Mutating a minibinder against a DUF3805 domain-containing protein

The starting design was a 90-residue minibinder that laid its second and third helices against the strands and adjoining loops of its target, a DUF3805 domain-containing protein from Reichenbachiellaceae. Every structure here, like every gain, loss or tie, was computed rather than measured.

Target sequence: MIQKLFNFFKRPLKSEPIEYFTFPTGKSRIIFPRNWKMYAHKKGESTFTFFNKELDGILYASELTNKNPEYQYTRNKSLEINSENSPKLVNISKHGAVVYCKSDESANVTYKHFEIGLNQTLLQFTWMTPYPNDEKLNKEIELILGSAEIG

Starting binder sequence: QLEKLLKLLRELAGDENAVFKLPGYSDEENKAISKFIRAILRKTEKPSSSSSEDDPYRPPFGEDEEDFLLLVFKMAIRYIERKQKKKEKQ

Predicted complex (target, then binder):
Amino acid sequence: MIQKLFNFFKRPLKSEPIEYFTFPTGKSRIIFPRNWKMYAHKKGESTFTFFNKELDGILYASELTNKNPEYQYTRNKSLEINSENSPKLVNISKHGAVVYCKSDESANVTYKHFEIGLNQTLLQFTWMTPYPNDEKLNKEIELILGSAEIG
Amino acid sequence: QLEKLLKLLRELAGDENAVFKLPGYSDEENKAISKFIRAILRKTEKPSSSSSEDDPYRPPFGEDEEDFLLLVFKMAIRYIERKQKKKEKQ
């Protein structure tokens, strides 16, 4: 069974890999390394799911837009809203980000959340992996998040 | 046999009580594997938000459900094997 699983993961991609993803507003985009795909997206959902079958992790992404044109995102707003999760300030390439972890107690799963915003736009990313300290996976995610163009 | 595994993975997404019975894993391990998979599949199917209500998005690329489901399964197995390895060293 395990050998069949490894052979199965080596199958050719059934759909074209995604290189550029532009959020529905047209204002923000992210760039993926090779072999990333978007999983099924239901019409009307604001959260998009991305994966690479060769990497042990799943990336979720959302874009939120504040309709008040005078609104200005600051990282303090993310820190306040997420204060119960011990959020931290980090730099990812050119972006100042707020990072925190949340656990799903029912499944014993931990998610790493990233928030990166500019002006009226906030990008929210959720990264799930059984290997949170894997250097290759961390570099891959940092490339994707660092590629973001916000609004 | 691959089709049987995919059918079971889809069943986990829709049935709160479904549990894998993989040979070589205890009942507790099979429950943990099932919970791990179900949590990820349900997070992936979150309810829609209002942020896209006036601009329904349809991606230009198709989705590869089989590759996604098998990745989730692989991750669950690796999670449990990592946990077993820690306990054996304690």

From binder helix 2, Phe36 rested on target Val109, Ile40 on target Met128, and Lys43 and Thr44 around target Tyr60. Helix 3 set Phe68 among target Tyr39, Thr49, Phe51 and Ile58, with binder Leu71 and Met75 continuing along the neighbouring loop. Binder Asp64 and Asp67 formed salt bridges with target Lys37, as binder Arg78 did with target Asp56. Each trial made one mutation in the incumbent, the best binder up to that point.

Trial 1 was L5F, which left the design about as likely to bind, by the model. The leucine in binder helix 1 had only grazed the target's own Leu5, and the larger phenylalanine settled against it. That extra hydrophobic contact brought no evident benefit, so the starting design stayed.

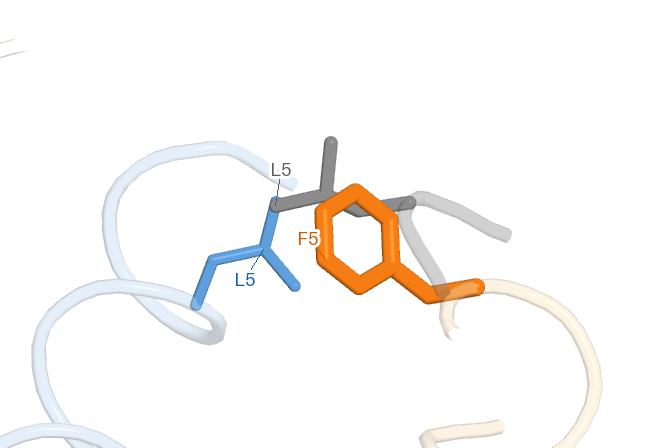
L5F beside target Leu5, with the old side chain in gray, the new one in orange and the target in blue. Only one of the repeated predictions is pictured each time, with dashes for its possible hydrogen bonds; the text follows the consensus of the predictions, so the two can differ.

In trial 2, K43Y made the design more likely to bind, by the model, and became the incumbent. The lysine in helix 2 had lain against target Tyr60, Tyr111 and Thr126. Tyrosine kept those neighbours and also reached target Met128. This uncharged, partly aromatic patch probably suited a neutral residue better than a lysine with no salt-bridge partner. The gain came even though binder Tyr57 let go of target Pro24 and Phe48, and binder Met75 of target Ile58.

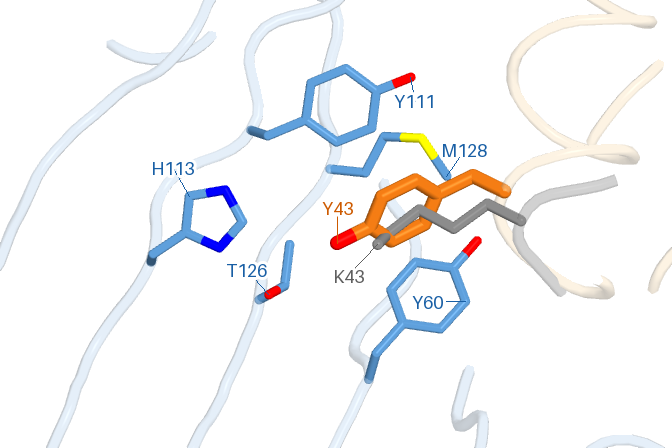
K43Y among target Tyr60, Tyr111, His113, Thr126 and Met128.

With E63V, in trial 3, the model judged binding less likely, and the glutamate was retained. Neither side chain at this spot early in helix 3 held a steady target contact, and binder Tyr43 even gained a hydrogen bond to target Thr126, so the contacts did not explain the loss. One possibility is that a branched valine suited the start of a helix less well than an acidic residue.

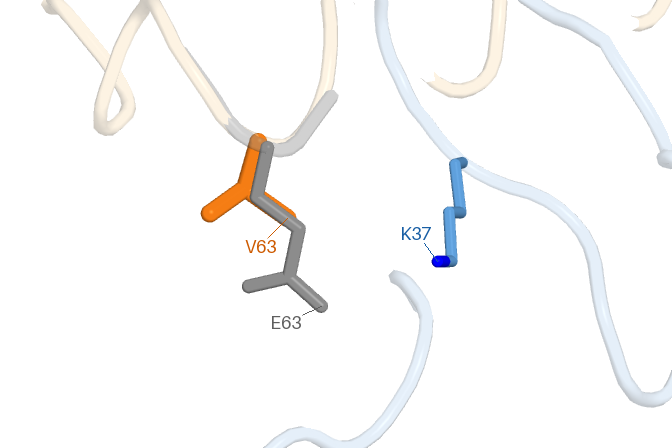
E63V with target Lys37.

Trial 4 introduced L71Q, and the modelled likelihood of binding rose, so the mutation was carried forward. The leucine in helix 3 had leaned on target Phe51 and Lys53. Glutamine did the same while hydrogen bonding to the backbone of target Asn52 and Leu55, as an amide readily can where a loop leaves its main chain exposed. Fuller engagement of that loop may have helped, but the pose also shifted. Binder Met75 regained target Ile58, binder Glu45 lost a salt bridge to target Lys42, and binder Asp67 left target Lys53.

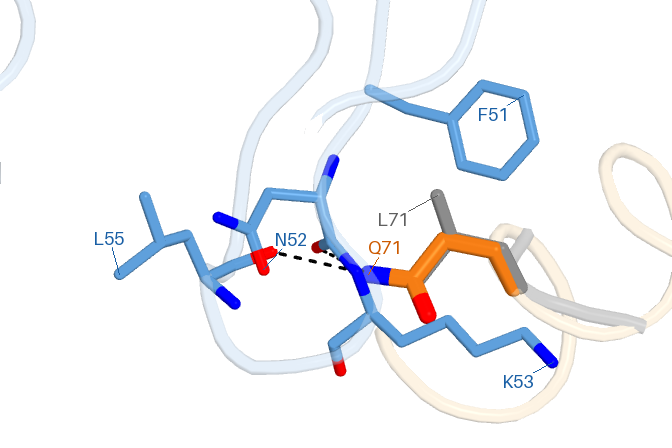
L71Q with target Phe51, Asn52, Lys53 and Leu55, the old binder laid onto the new pose.

S48R, in trial 5, made little difference to the model's estimate and was not kept. The serine, in the loop between binder helices 2 and 3, had just brushed target Glu45, whereas arginine lay against target Thr47. Meanwhile binder Asp67 traded its salt bridge with target Lys37 for a hydrogen bond to the backbone of target Ser15, so gains and losses may have cancelled.

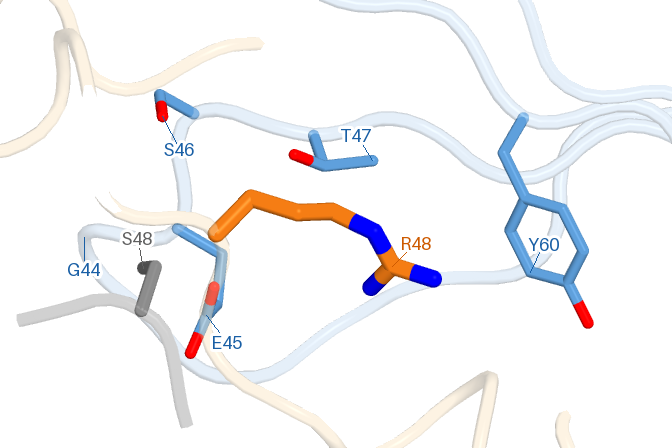
S48R near target Gly44, Glu45, Ser46, Thr47 and Tyr60.

Trial 6, F36M, gave a design more likely to bind, by the model, and this became the incumbent. The phenylalanine in helix 2 had touched target Val109 and Pro130. Methionine kept the valine, gave up the proline and picked up target Asn108. A flexible hydrophobic chain may have followed this junction of loop and strand more comfortably than a rigid ring, though the contacts alone did not establish that.

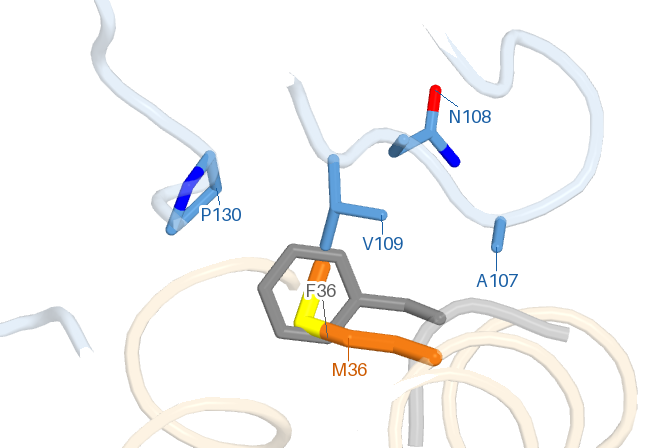
F36M against target Ala107, Asn108, Val109 and Pro130.

Trial 7 repeated S48R on the new incumbent, and binding was predicted to be about as likely as before. Here the serine had no lasting partner, while arginine hydrogen bonded to target Thr47, and binder Lys35 came against target Ser106. Pinning down a long side chain on a loop may cost about what the bond returns. Serine stayed.

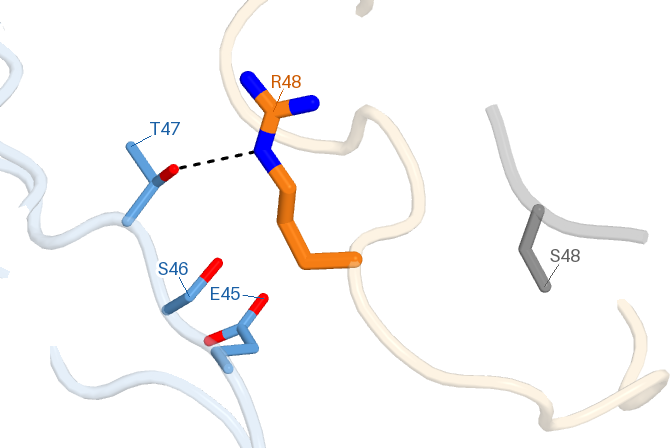
S48R with target Glu45, Ser46 and Thr47, the old binder laid onto the new pose.

In trial 8, K74R came out level with the incumbent in the model and was set aside. The lysine in helix 3 had hardly reached target Lys53. Arginine lay against that residue and target Phe9, and hydrogen bonded to the backbone of target Phe8. Binder Asp64 also met target Ala40, and binder Arg78 bonded to the backbone of target Lys53, but binder Asp67 lost its salt bridge to target Arg11. A busier interface did not amount to a better prediction.

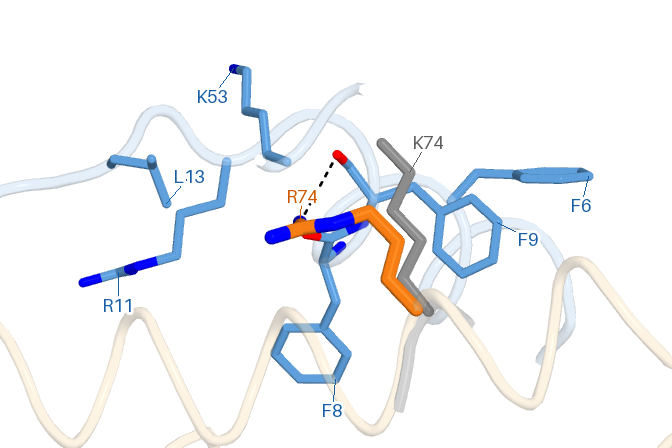
K74R near target Phe8, Phe9, Arg11 and Lys53.

G62S, in trial 9, left the computed chance of binding essentially unchanged. The position lay in the binder loop just before helix 3, and neither glycine nor serine engaged the target consistently. The added hydroxyl apparently had nothing to hold, and glycine remained.

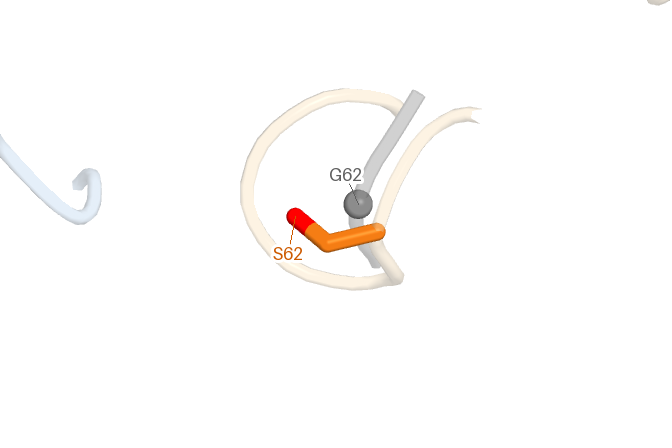
G62S, with no target residue close enough to be drawn.

Trial 10 made K35R, and the model found the design neither more nor less likely to bind. The lysine in helix 2 had skimmed target Ser106 and Ala107. Arginine rested on that serine and hydrogen bonded to its backbone, while the bridge from binder Asp67 to target Arg11 disappeared. The exchange may have been an even one, and the incumbent stood.

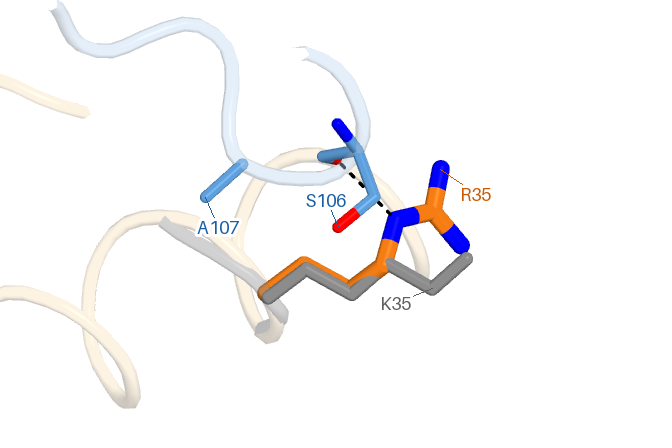
K35R beside target Ser106 and Ala107.

In trial 11, M75R made the design far less likely to bind, by the model, and was rejected. The methionine in helix 3 had fitted against target Asp56, Gly57 and Ile58. With arginine, the binder could not be placed reliably, so there were no new contacts to read. The nearby aspartate might look like an invitation to a positive charge, but the methionine also covered a glycine and an isoleucine. My inference is that this close, largely nonpolar seat could not accommodate a bulky charged group.

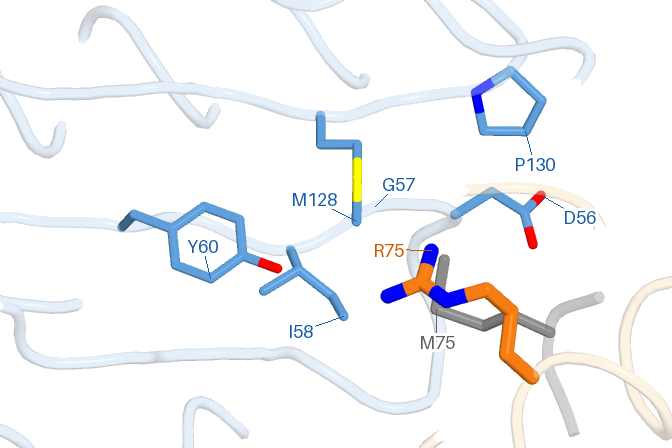
M75R with target Asp56, Gly57, Ile58, Tyr60, Met128 and Pro130.

Trial 12 was P56D, which had no appreciable effect on the predicted likelihood of binding and was dropped. Neither residue, in the binder's long loop, kept any regular contact with the target. The position seemed indifferent both to losing proline's rigidity and to gaining a charge.

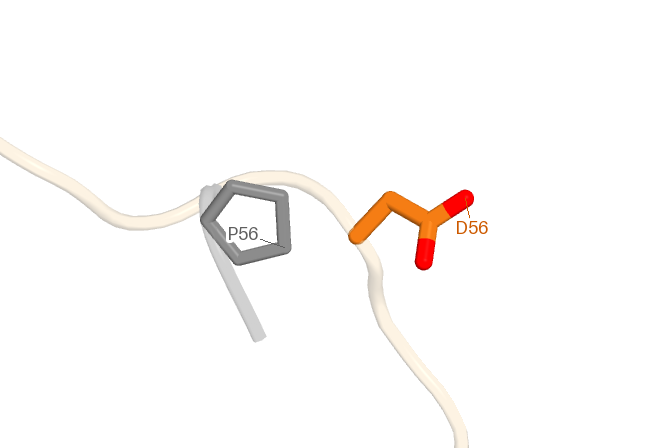
P56D, the old binder laid onto the new pose, with no target residue near enough to draw.

With Y43W, in trial 13, the design remained about as likely to bind, by the model, so tyrosine stayed. In this incumbent the tyrosine lay on target Tyr60, Tyr111, Thr126 and Met128 and hydrogen bonded to the threonine. Tryptophan covered the same patch and extended to target His113, but lacked that bond. Elsewhere binder Tyr25 met target Ile2, and binder Lys35 met target Ser106 and Ala107. The site appeared to have room for a larger ring without rewarding it.

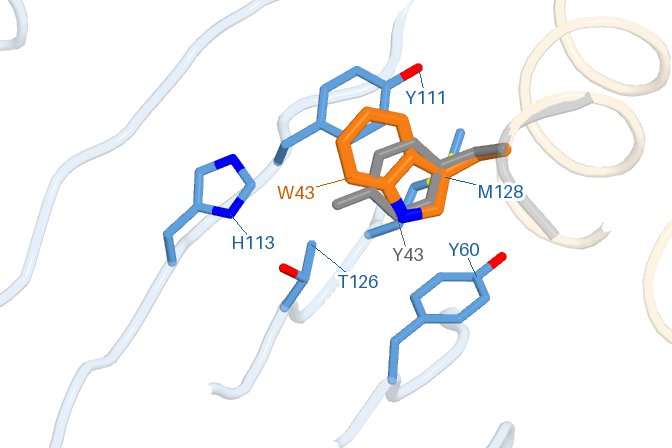
Y43W among target Tyr60, Tyr111, His113, Thr126 and Met128.

D67E, in trial 14, was neutral for the modelled chance of binding and was not adopted. The aspartate in helix 3 had bridged to target Arg11 and Lys37 while touching target Phe51. The longer glutamate kept the Lys37 bridge and the Phe51 contact, but exchanged Arg11 for contact with target Leu13 and a hydrogen bond to the backbone of target Lys14. Either acid seemed to serve in this basic neighbourhood. Binder Lys35 also gained contact with target Ser106.

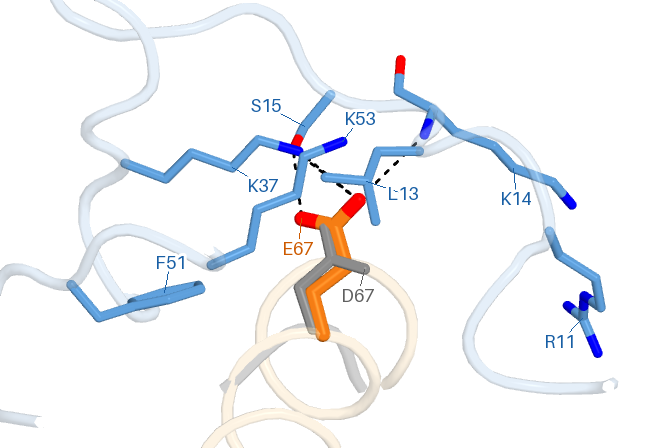
D67E with target Arg11, Leu13, Lys14, Lys37 and Phe51.

Trial 15 brought Q71F, which the model rated about as likely to bind as the incumbent, leaving glutamine in place. Phenylalanine gave up the backbone hydrogen bonds but spread across target Phe51, Asn52, Lys53, Gly57 and Ile58. Around it, binder Ile40 replaced binder Met75 on target Ile58, binder Glu45 bonded to target Tyr39 and Lys42, and binder Asp67 lost target Arg11 and Phe51. The glutamine's hydrogen bonds were therefore replaceable. Both residues engaged more of the target loop than leucine had, which may be what counted.

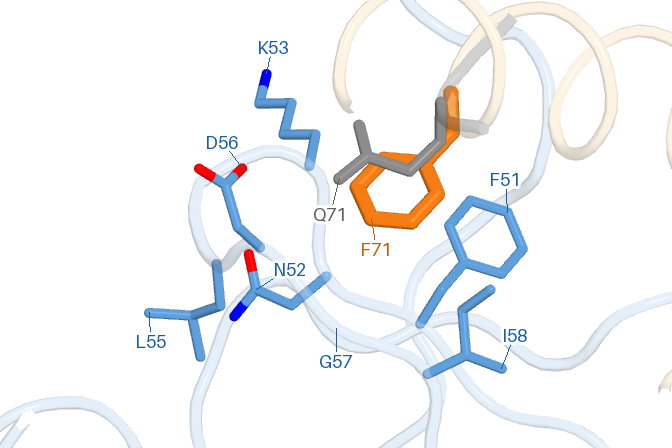
Q71F against target Phe51, Asn52, Lys53, Leu55, Gly57 and Ile58.

In trial 16, E81Q did not noticeably move the predicted odds of binding. Late in helix 3, neither the acid nor the amide had a stable target partner, so the charge presumably mattered little to the interface. The incumbent kept its glutamate.

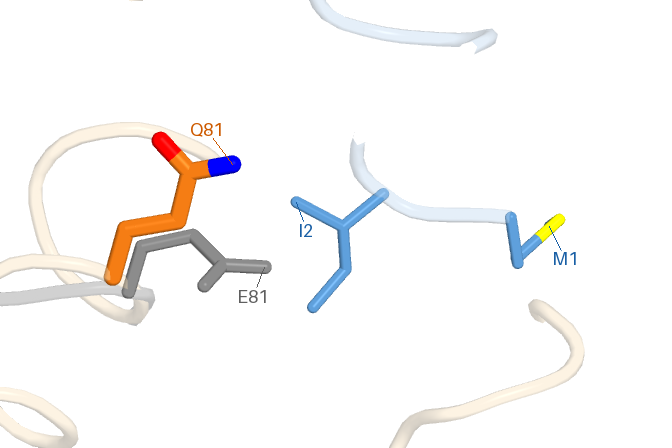
E81Q with target Met1 and Ile2.

Trial 17, Y43N, left binding about equally likely in the model, and tyrosine was retained. The small asparagine lost target Thr126 but still touched target Tyr60, Tyr111 and Met128. The backbone of binder Ile40 gained a hydrogen bond to target Tyr60, binder Lys35 met target Ser106, and binder Asp67 lost its bridge to target Arg11. An aromatic ring was evidently not required. Unlike lysine, tyrosine, tryptophan and asparagine were all uncharged and all reached target Met128, and either feature could explain the earlier gain.

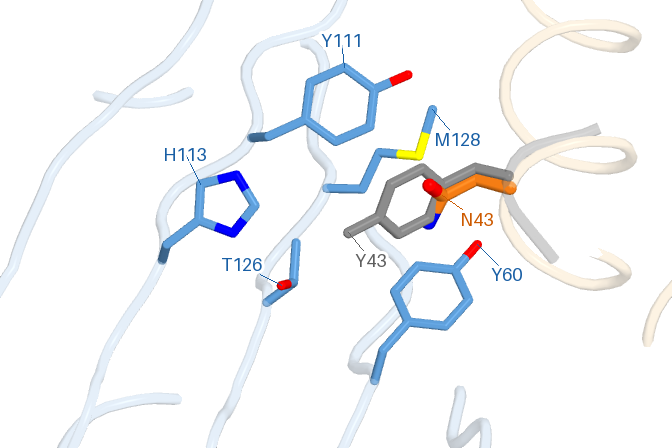
Y43N among target Tyr60, Tyr111, His113, Thr126 and Met128.

The best design overall was F36M+K43Y+L71Q. By the model it was far more likely to bind than the start, and its interface was predicted with confidence.

Final binder sequence: QLEKLLKLLRELAGDENAVFKLPGYSDEENKAISKMIRAILRYTEKPSSSSSEDDPYRPPFGEDEEDFLLQVFKMAIRYIERKQKKKEKQ

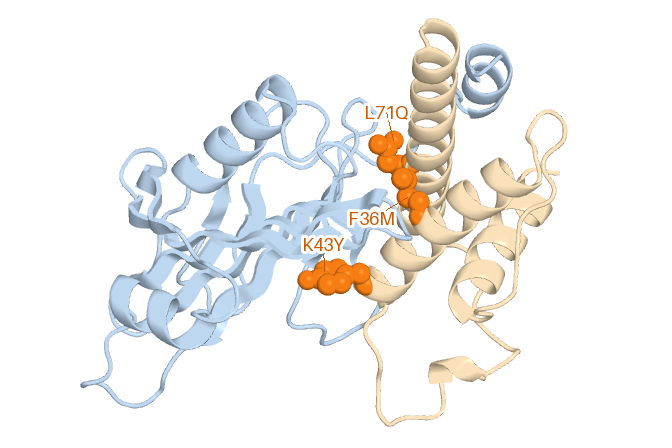
The whole final complex, with the target in pale blue, the binder in pale orange and the side chains changed by F36M+K43Y+L71Q as orange spheres.

The predictions favored a binder that covered the target's strands with uncharged side chains. On helix 2, that meant methionine over phenylalanine at 36 and a neutral residue at 43 that reached target Met128. On helix 3, it meant glutamine or phenylalanine at 71, engaging the loop around target Asn52, and methionine at 75. Binder Ile40, Thr44, Phe68 and Tyr79 completed this surface, though none was varied. Charges sat around it, with binder Glu66 and an acid at 67 facing the basic patch of target Arg11 and Lys37, and binder Arg78 and Arg82 paired with target Asp56. The substitution to avoid most was arginine at binder position 75, and the predictions also disfavored lysine at 43 and valine at 63. Extra contacts from binder positions 5, 35, 48 and 74 brought no predicted advantage.